# Editing a nanobody against Bacteroidales SecB

The target was the preprotein translocase subunit SecB from Bacteroidales, possibly just one domain of it. The site combined exposed strand edges, a largely hydrophobic helix face and an acidic patch, and the binder was a 123-residue nanobody. All structures and binding outcomes here came from computation, and none was measured.

Target sequence: MKNKKSDFKEISISLKKIQDCKFYYNLDFKCNQESLKEDKLPYNVIVKYFLSYELEEDLFYINISIIYEEKDNPILEAENRFTFHIKELKKLIKVQSSTSFALEVDFLPTLINVAIGTMRGIIFSRTGSSSLSDYPLPMISMNELTPTDQ

Starting nanobody: QVQLQESGGGLVQAGGSLRLTCALSERTDSLLSMGWFRQPPGKEREFVASLNWIFGSTHYTDSVKGRFTISRDNAENTLYLQMNSLKTEDTAVYYCAAGNSVDSRRAKYYDYWGQGTQVTVSS

Predicted complex (target, then binder):
């Protein structure tokens, strides 16, 4: 019986580092009581991603930037950089230019969800005694990250 | 730099259909959201639809829900807006936009813009 290589993709991924990049919080912010009565978030939530890599070390970076704002006024800004080691990363990335690449994305939603979950904990820890304590960063249904004022 | 090019606009009768196309100069796995905005005559640019590259989620402004469909073709580096059951109030210049936000209905969160394509819906 011939041994056959696995027909399944196996991707070895580990989280190596979490770095603080930015944290801002307006301590004077108070929630609008009318917004609380409408089952809406009292502010807009914007989530941004920046993806980058270092192929010689098999490192993949995800910067998550979370912004809370009310009518274009920032309430909270938090950015952290997540460093993942992904075995044989160069086989998963096709470089297209100095500013562009393509990757096998079947693992990317999982890594982003891990990073967003961590951001929820960071924000809770840094704002836990504030008016935001009742409103954790929403779970990843992308619909819950959509501004509610429209 | 990523560059966006719209096409597919034109003149169509009410009730008709058009498909707008937005060609991207590069594969966009590093961009997270793409969207369509429109500027009706004499009005401000307004949100139409958005698509998140990573999660595949879509959002539509209320006036186009059920009539318009946003989609993408990764192999062709292309974003589409399928516009069915067109109404005269859909007359506008339509813009394709791209950014690194998960989902945004606001133009300020989009970093790259096309030059627009005219859609005119006659009665």
């Amino acid at each position: 019986m011939k041994n056959k290589k696995s027909d399944f993709k196996e991707i070895s991924i580990s989280l190596k580092k979490i770095q603080d990049c930015k944290f801002y919080y307006n301590l004077d912010f108070k929630c609008n009581q009318e917004s609380l009565k409408e089952d809406k978030l009292p502010y807009n939530v914007i989530v941004k991603y920046f993806l980058s890599y270092e192929l010689e070390e098999d490192l993949f970076y995800i910067n998550i930037s979370i912004i809370y704002e009310e009518k274009d006024n920032p309430i909270l800004e938090a950015e952290n950089r997540f460093t993942f080691h992904i075995k044989e990363l160069k086989k998963l990335i096709k470089v297209q230019s100095s500013t562009s690449f393509a990757l096998e994305v079947d693992f990317l939603p999982t890594l982003i969800n891990v990073a967003i979950g961590t951001m929820r904990g960071i924000i809770f820890s840094r704002t836990g005694s504030s008016s935001l304590s009742d409103y954790p960063l929403p779970m990843i249904s992308m619909n819950e990250l959509t501004p509610t004022d429209q | 730099q990523v560059q966006l090019q719209e096409s597919g606009g034109g003149l169509v009768q009410a009730g008709g259909s058009l498909r707008l196309t937005c060609a991207l100069s590069e594969r966009t796995d590093s961009l997270l959201s793409m969207g369509w905005f429109r500027q009706p005559p004499g009005k401000e640019r307004e949100f139409v639809a958005s698509l998140n590259w990573i999660f595949g989620s879509t959002h539509y402004t209320d006036s186009v829900k059920g009539r318009f469909t946003i989609s993408r073709d990764n192999a062709e580096n292309t974003l589409y807006l399928q516009m069915n059951s067109l109404k005269t109030e859909d007359t506008a210049v339509y813009y394709c936009a791209a950014g690194n936000s998960v989902d945004s209905r606001r133009a300020k969160y989009y970093d790259y813009w096309g030059q627009g394509t005219q859609v005119t819906v006659s009665s």

Residues are numbered sequentially along each chain, without an antibody numbering scheme. A script chose the edits, and each candidate was compared with the parent, meaning the best design up to that point.

## CDR1 and CDR3 beside the target's 46–51 strand

The first candidate carried L32F in CDR1, and predicted affinity stayed about the same. The binder's L32 had rested against target Y49. Phenylalanine kept that contact and reached target L51, while elsewhere binder Y109 picked up target K48 and binder R27 lost a backbone hydrogen bond to target S100. There seemed to be room for a ring but little to gain from it, so the parent stayed.

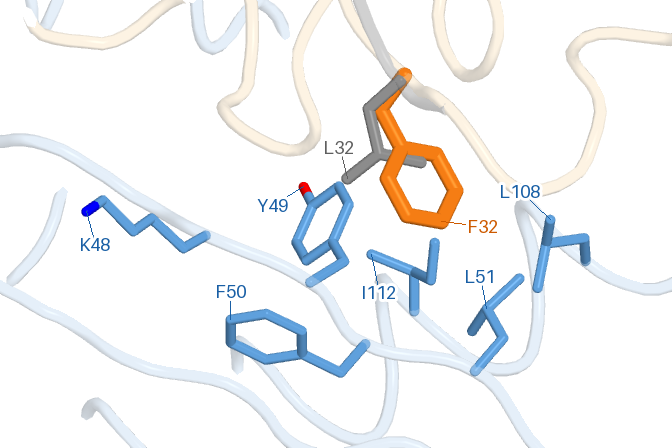
L32F near target Y49 and L51, with the old side chain in gray, the new one in orange and target residues in blue. The close-ups each come from a single predicted structure, whose polar contacts are dashed; the text follows the consensus of the predictions, so the two can differ.

With S101V in CDR3, the modelled interaction got stronger. Serine had only grazed target I46, V47 and K48, and valine added an equally light touch on Y49, so the contacts explained little. Valine favors an extended backbone, and it may have steadied the stretch where its neighbors, binder N100 and V102, paired with the target strand. This candidate became the parent.

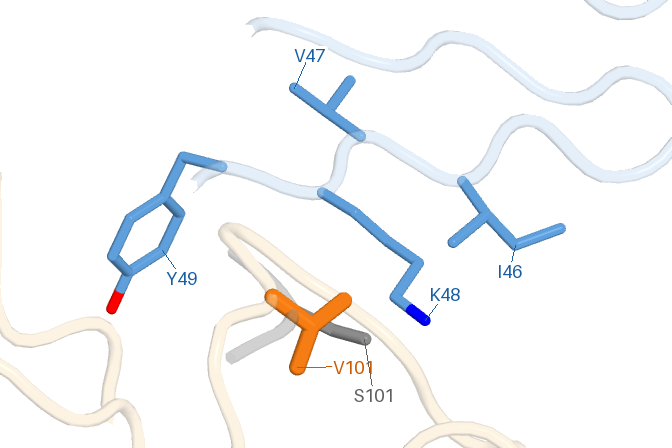
S101V alongside target I46, V47, K48 and Y49.

## CDR3 at the acidic patch

R106W and K108N came together, and predicted affinity decreased sharply. Both original CDR3 residues had formed salt bridges with target E69 and D72, and the candidate could not be placed reliably on the target. Neither tryptophan nor asparagine is positively charged, so lost charge pairing was the likely cause, though the damage could not be divided between the edits. Both were discarded.

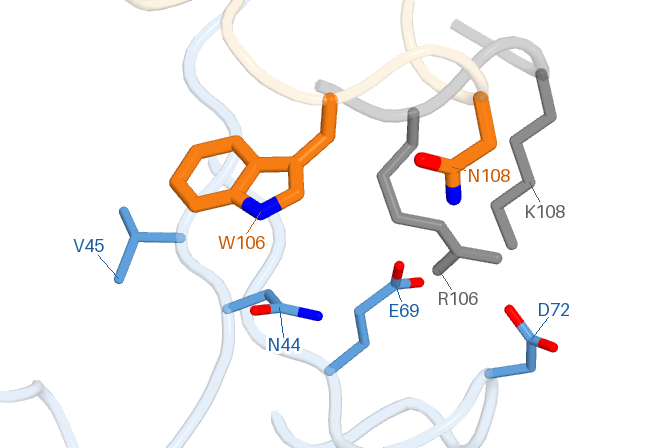
R106W and K108N near target E69 and D72.

## CDR1 and CDR3 along the strand edges

The next candidate combined T28D in CDR1 with V102L in CDR3, and predicted affinity increased. Like threonine, binder D28 lay against target S100, but it also hydrogen-bonded to the backbone of target F101. Binder L102 kept valine's backbone pairing with target V47 and its contacts with V47 and I140, while giving up Y49.

Elsewhere, binder R27 gained contact with target A102, binder L32 and R106 gained hydrogen bonds to target Y49 and K71 respectively, and binder I54 lost touch with Y49. Neither edit could take the credit alone, and both went into the new parent.

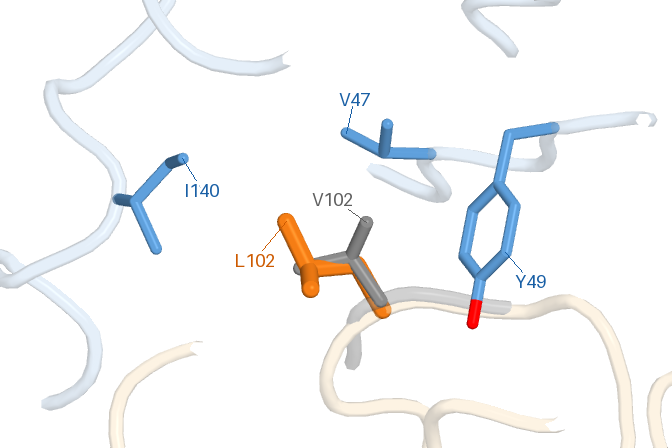
V102L among target V47, Y49 and I140.

V101P was computed to be strongly unfavorable. The binder's valine had only brushed target residues 46–49, yet with proline no trustworthy binding geometry emerged. Proline lacks a backbone NH and restricts the chain's angles, so it probably distorted the segment that paired with the target strand. Light side-chain contact had not made the position free to vary, and valine was kept.

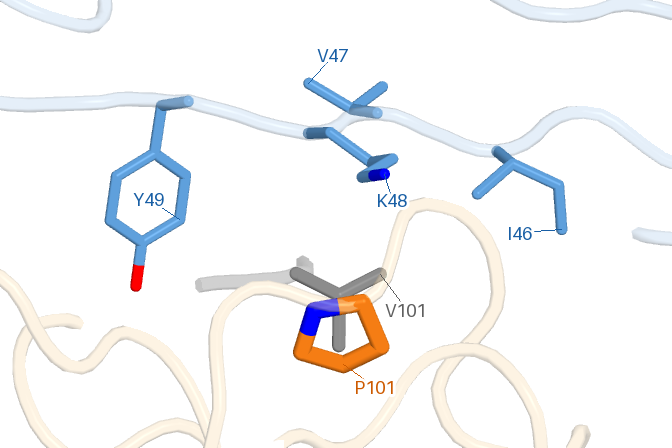
V101P, with the variant laid onto the parent's pose, beside target I46, V47, K48 and Y49.

When D29L in CDR1 was paired with Y109V in CDR3, the modelled interaction got weaker. Binder D29 had paired its backbone with target F101, touched A102 and L103, and hydrogen-bonded to the L103 backbone. Leucine traded those hydrogen bonds for nonpolar contact with target L51, Y53, F101 and L103. Binder Y109 had leaned on target I46 and K48 and hydrogen-bonded to E69, whereas valine found no lasting partner.

The whole binder also shifted. Its S30 and S33 gained hydrogen bonds, but its E26 lost those to target S97 and S100. The new greasy contacts apparently did not make up for what was lost, although either edit could have been responsible. The parent was retained.

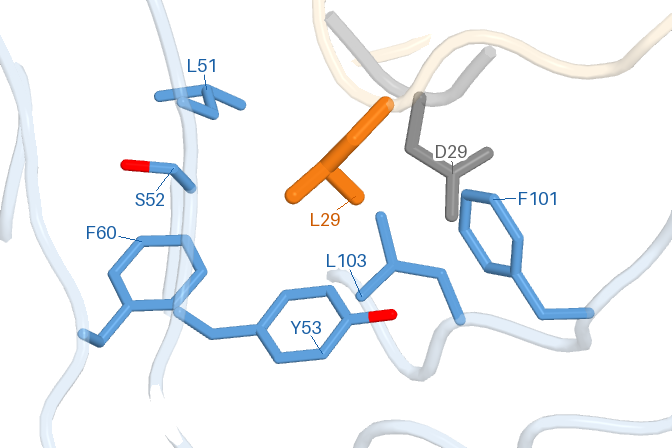
D29L, with the old binder laid onto the new pose, near target L51, Y53, F101 and L103.

G99V together with Y109F, both in CDR3, brought a large decrease in predicted affinity. Binder G99 had been only marginally in contact with target Y49, while Y109 had engaged I46, K48 and E69. The candidate had no dependable pose from which to read new contacts. Phenylalanine lacks the hydroxyl that could bond to E69, and valine adds bulk where glycine had none, but this pair could not separate those effects. Neither edit was kept.

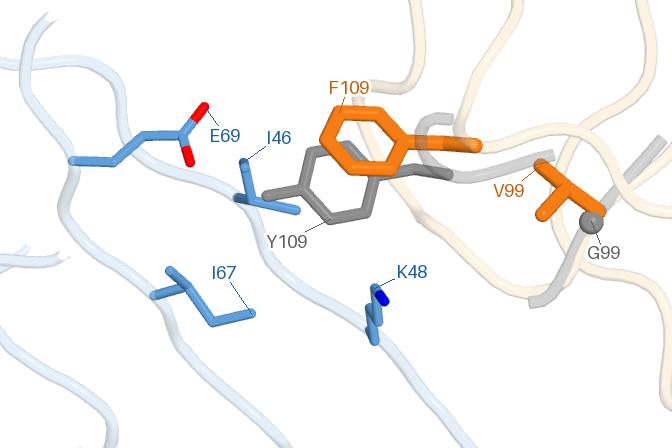
The Y109F and G99V candidate, with target I46, K48, I67 and E69.

## CDR2 on the helix face

Predicted affinity decreased with F55I in CDR2. The binder's phenylalanine had covered target P109, I112 and N113 on the helix, plus I140 in a nearby loop. Isoleucine lost the helix and only skimmed I140, N143 and E144, and binder R106 lost its hydrogen bond to target K71. Hydrophobicity alone seemed insufficient, probably because the shorter, branched side chain could not span the same surface. F55 stayed.

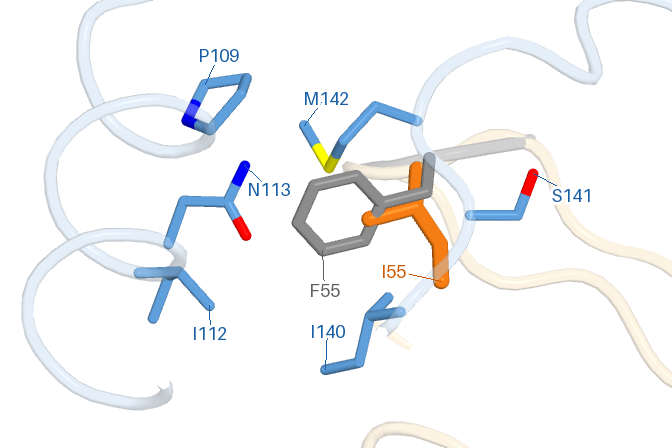
F55I near target P109, I112, N113 and I140.

## CDR3 between the strand and the acidic patch

N100R with R106K left the modelled interaction essentially unchanged. Binder R100 paired with the backbone of target Y49 and lay against that residue, just as asparagine had. Binder K106 preserved the salt bridges to target E69 and D72, though not arginine's contacts with K71 and Q150. In CDR1, D28 and D29 lost a hydrogen bond to target F101 and contact with target L103, respectively. The result suggested that backbone pairing at 100 and positive charge at 106 mattered more than the exact side chains. The parent did not change.

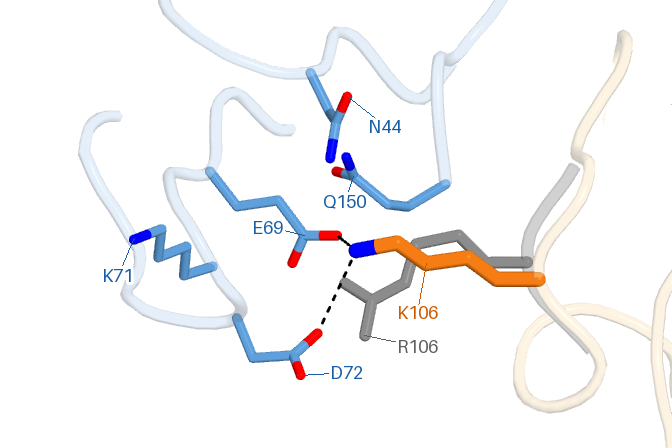
R106K near target E69, K71, D72 and Q150.

G99V on its own made the modelled interaction much weaker. Glycine's faint contact with target Y49 gave way to no consistent contact for valine. Binder N100 also lost side-chain contact with Y49, and binder D28 and R106 lost hydrogen bonds to target F101 and K71. The cause was probably within the nanobody, where glycine may have allowed a tight fit or a backbone shape that CDR3 needed. This edit was enough to produce a loss like that of the G99V and Y109F pair, leaving the effect of Y109F unknown. Glycine was kept.

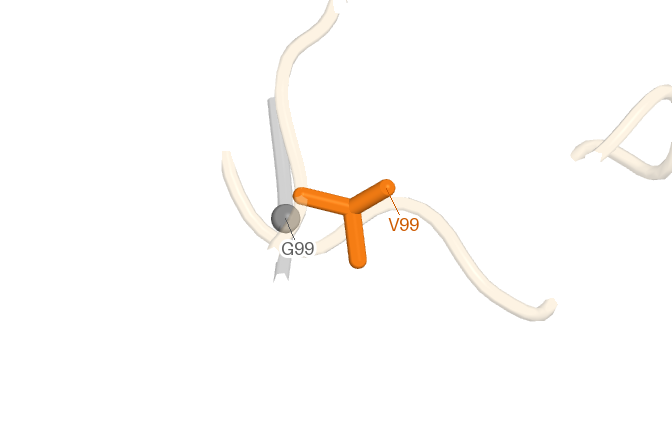
G99V, with no target residue close enough to be drawn.

## CDR2 beside target P109

I54L was computed to be roughly neutral. Binder I54 had touched target P109, and leucine reached both L108 and P109. However, neighboring F55 lost target I112, and binder D28 lost its hydrogen bond to target F101. This nonpolar patch seemed to accept either isomer, and the parent kept isoleucine.

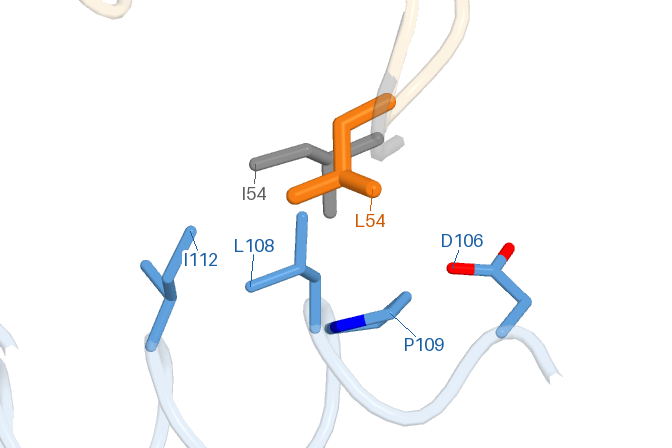
I54L against target L108, P109 and I112.

## CDR1 between target L51 and F101

S30N increased predicted affinity. The binder's serine had sat against target L51 and F101, whereas asparagine contacted F50 and L51 and hydrogen-bonded to the L51 backbone. Binder D29 and N100 gained hydrogen bonds to target Y49, and binder I54 regained contact with it. These gains apparently outweighed the loss of binder D28's bond to F101, D29's contact with L103 and L32's side-chain contact with Y49. An amide can both donate and accept hydrogen bonds, which plausibly suited the exposed strand edge. This became the parent.

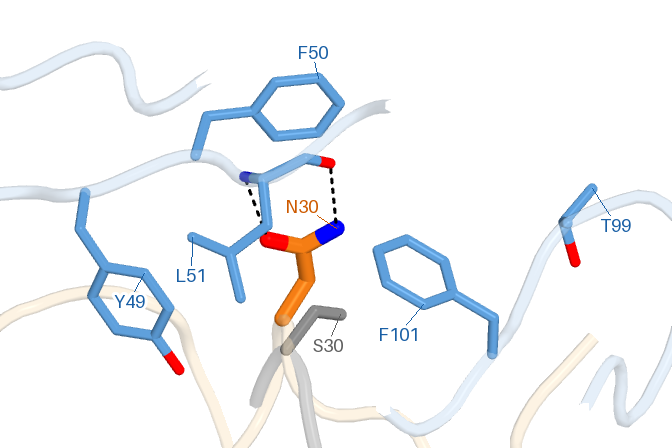
S30N near target Y49, F50, L51 and F101.

Changing the same position again, N30E, was computed to be unfavorable. Glutamate still touched target L51 and bonded to its backbone, and it gained a backbone hydrogen bond to Y49. But it lost F50, and binder D29 lost its own bond to Y49. With such an even exchange, the contacts did not clearly explain the result. A longer, charged side chain beside binder D28 and D29 may have been costly to accommodate. Asparagine remained.

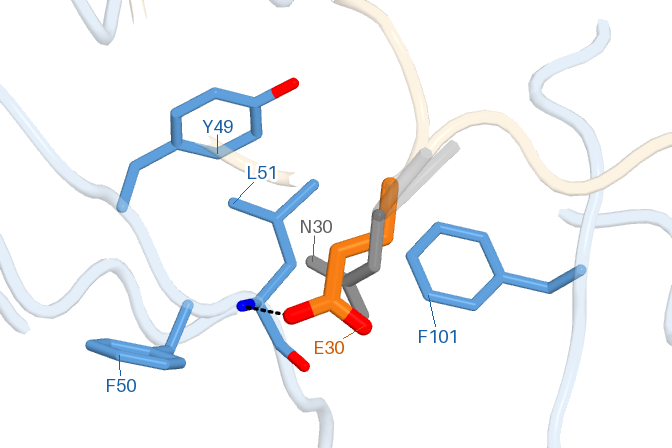
N30E near target Y49, F50, L51 and F101.

The modelled interaction weakened with D28S. Aspartate and serine both lay against target S100, and no other contact changed, so the contacts offered no explanation. Aspartate may have helped through loop shape or longer-range electrostatics. It was kept, although this comparison with serine did not establish its share of the earlier gain from T28D and V102L.

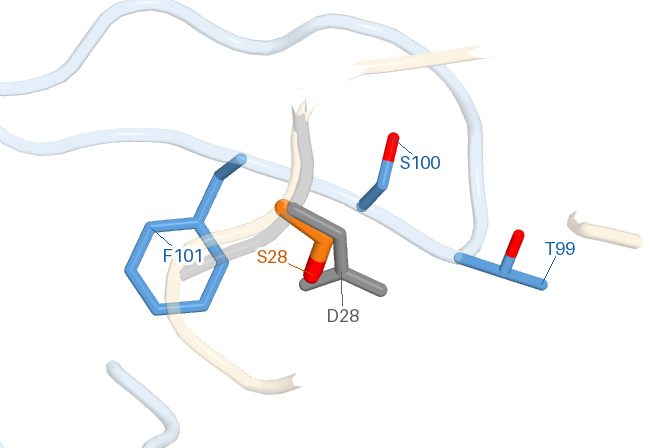
D28S beside target T99, S100 and F101.

## CDR2 at the helix and CDR3 at target I46

F55S in CDR2 arrived with S104I in CDR3, and predicted affinity decreased. Binder S55 kept target I140 but lost the ring's contacts with P109, I112 and N113. At binder position 104, isoleucine merely grazed target I46, as serine had. Binder I54 lost contact with target Y49, while L32 regained it. Uncovering the helix was the likelier cause, given the F55I result, but S104I was never tested alone. Neither was carried forward.

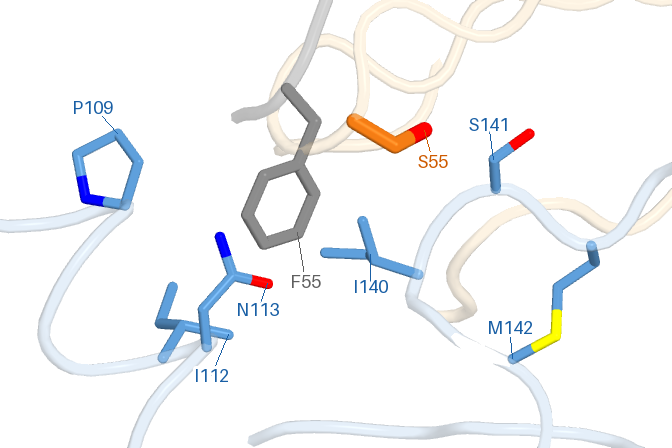
F55S near target P109, I112, N113 and I140.

## The assembled interface

The best design overall was the S30N candidate, which carried T28D, S30N, S101V and V102L. Its predicted affinity was far higher than the starting nanobody's, and its interface was modelled with confidence.

Final sequence: QVQLQESGGGLVQAGGSLRLTCALSERDDNLLSMGWFRQPPGKEREFVASLNWIFGSTHYTDSVKGRFTISRDNAENTLYLQMNSLKTEDTAVYYCAAGNVLDSRRAKYYDYWGQGTQVTVSS

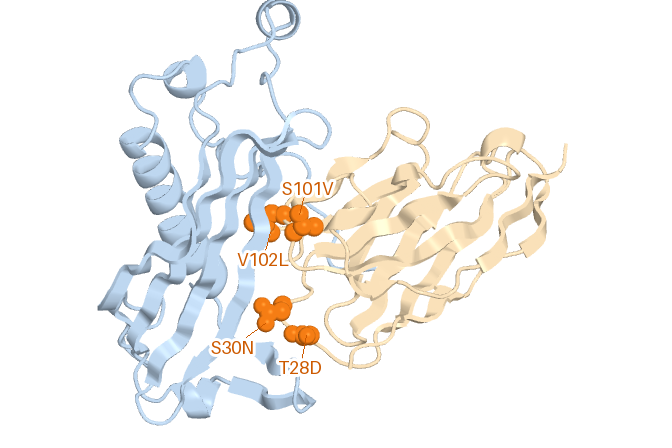
The final complex, with the target in pale blue, the binder in pale orange and side chains that differ from the start as orange spheres.

Along the target's 46–51 strand, the predictions favored backbone pairing from binder positions 100 and 102, supported by glycine at 99 and valine at 101. In CDR1 they favored aspartate at 28 and the neutral amide of asparagine at 30. The best design also kept binder E26 bonded to target S97 and S100, and D29 bonded to the backbone of target F101 and L103.

On the helix face, they favored phenylalanine at binder position 55, with either isoleucine or leucine at 54. At target E69 and D72, they favored positive side chains at binder positions 106 and 108. Binder Y109 bonded to E69 as well, although its contribution was never isolated.

The predictions argued against valine at binder position 99, proline at 101, glutamate at 30, serine at 28, a smaller side chain at 55, replacing D29 and Y109 together with aliphatic residues, and removing both positive charges facing the acidic patch.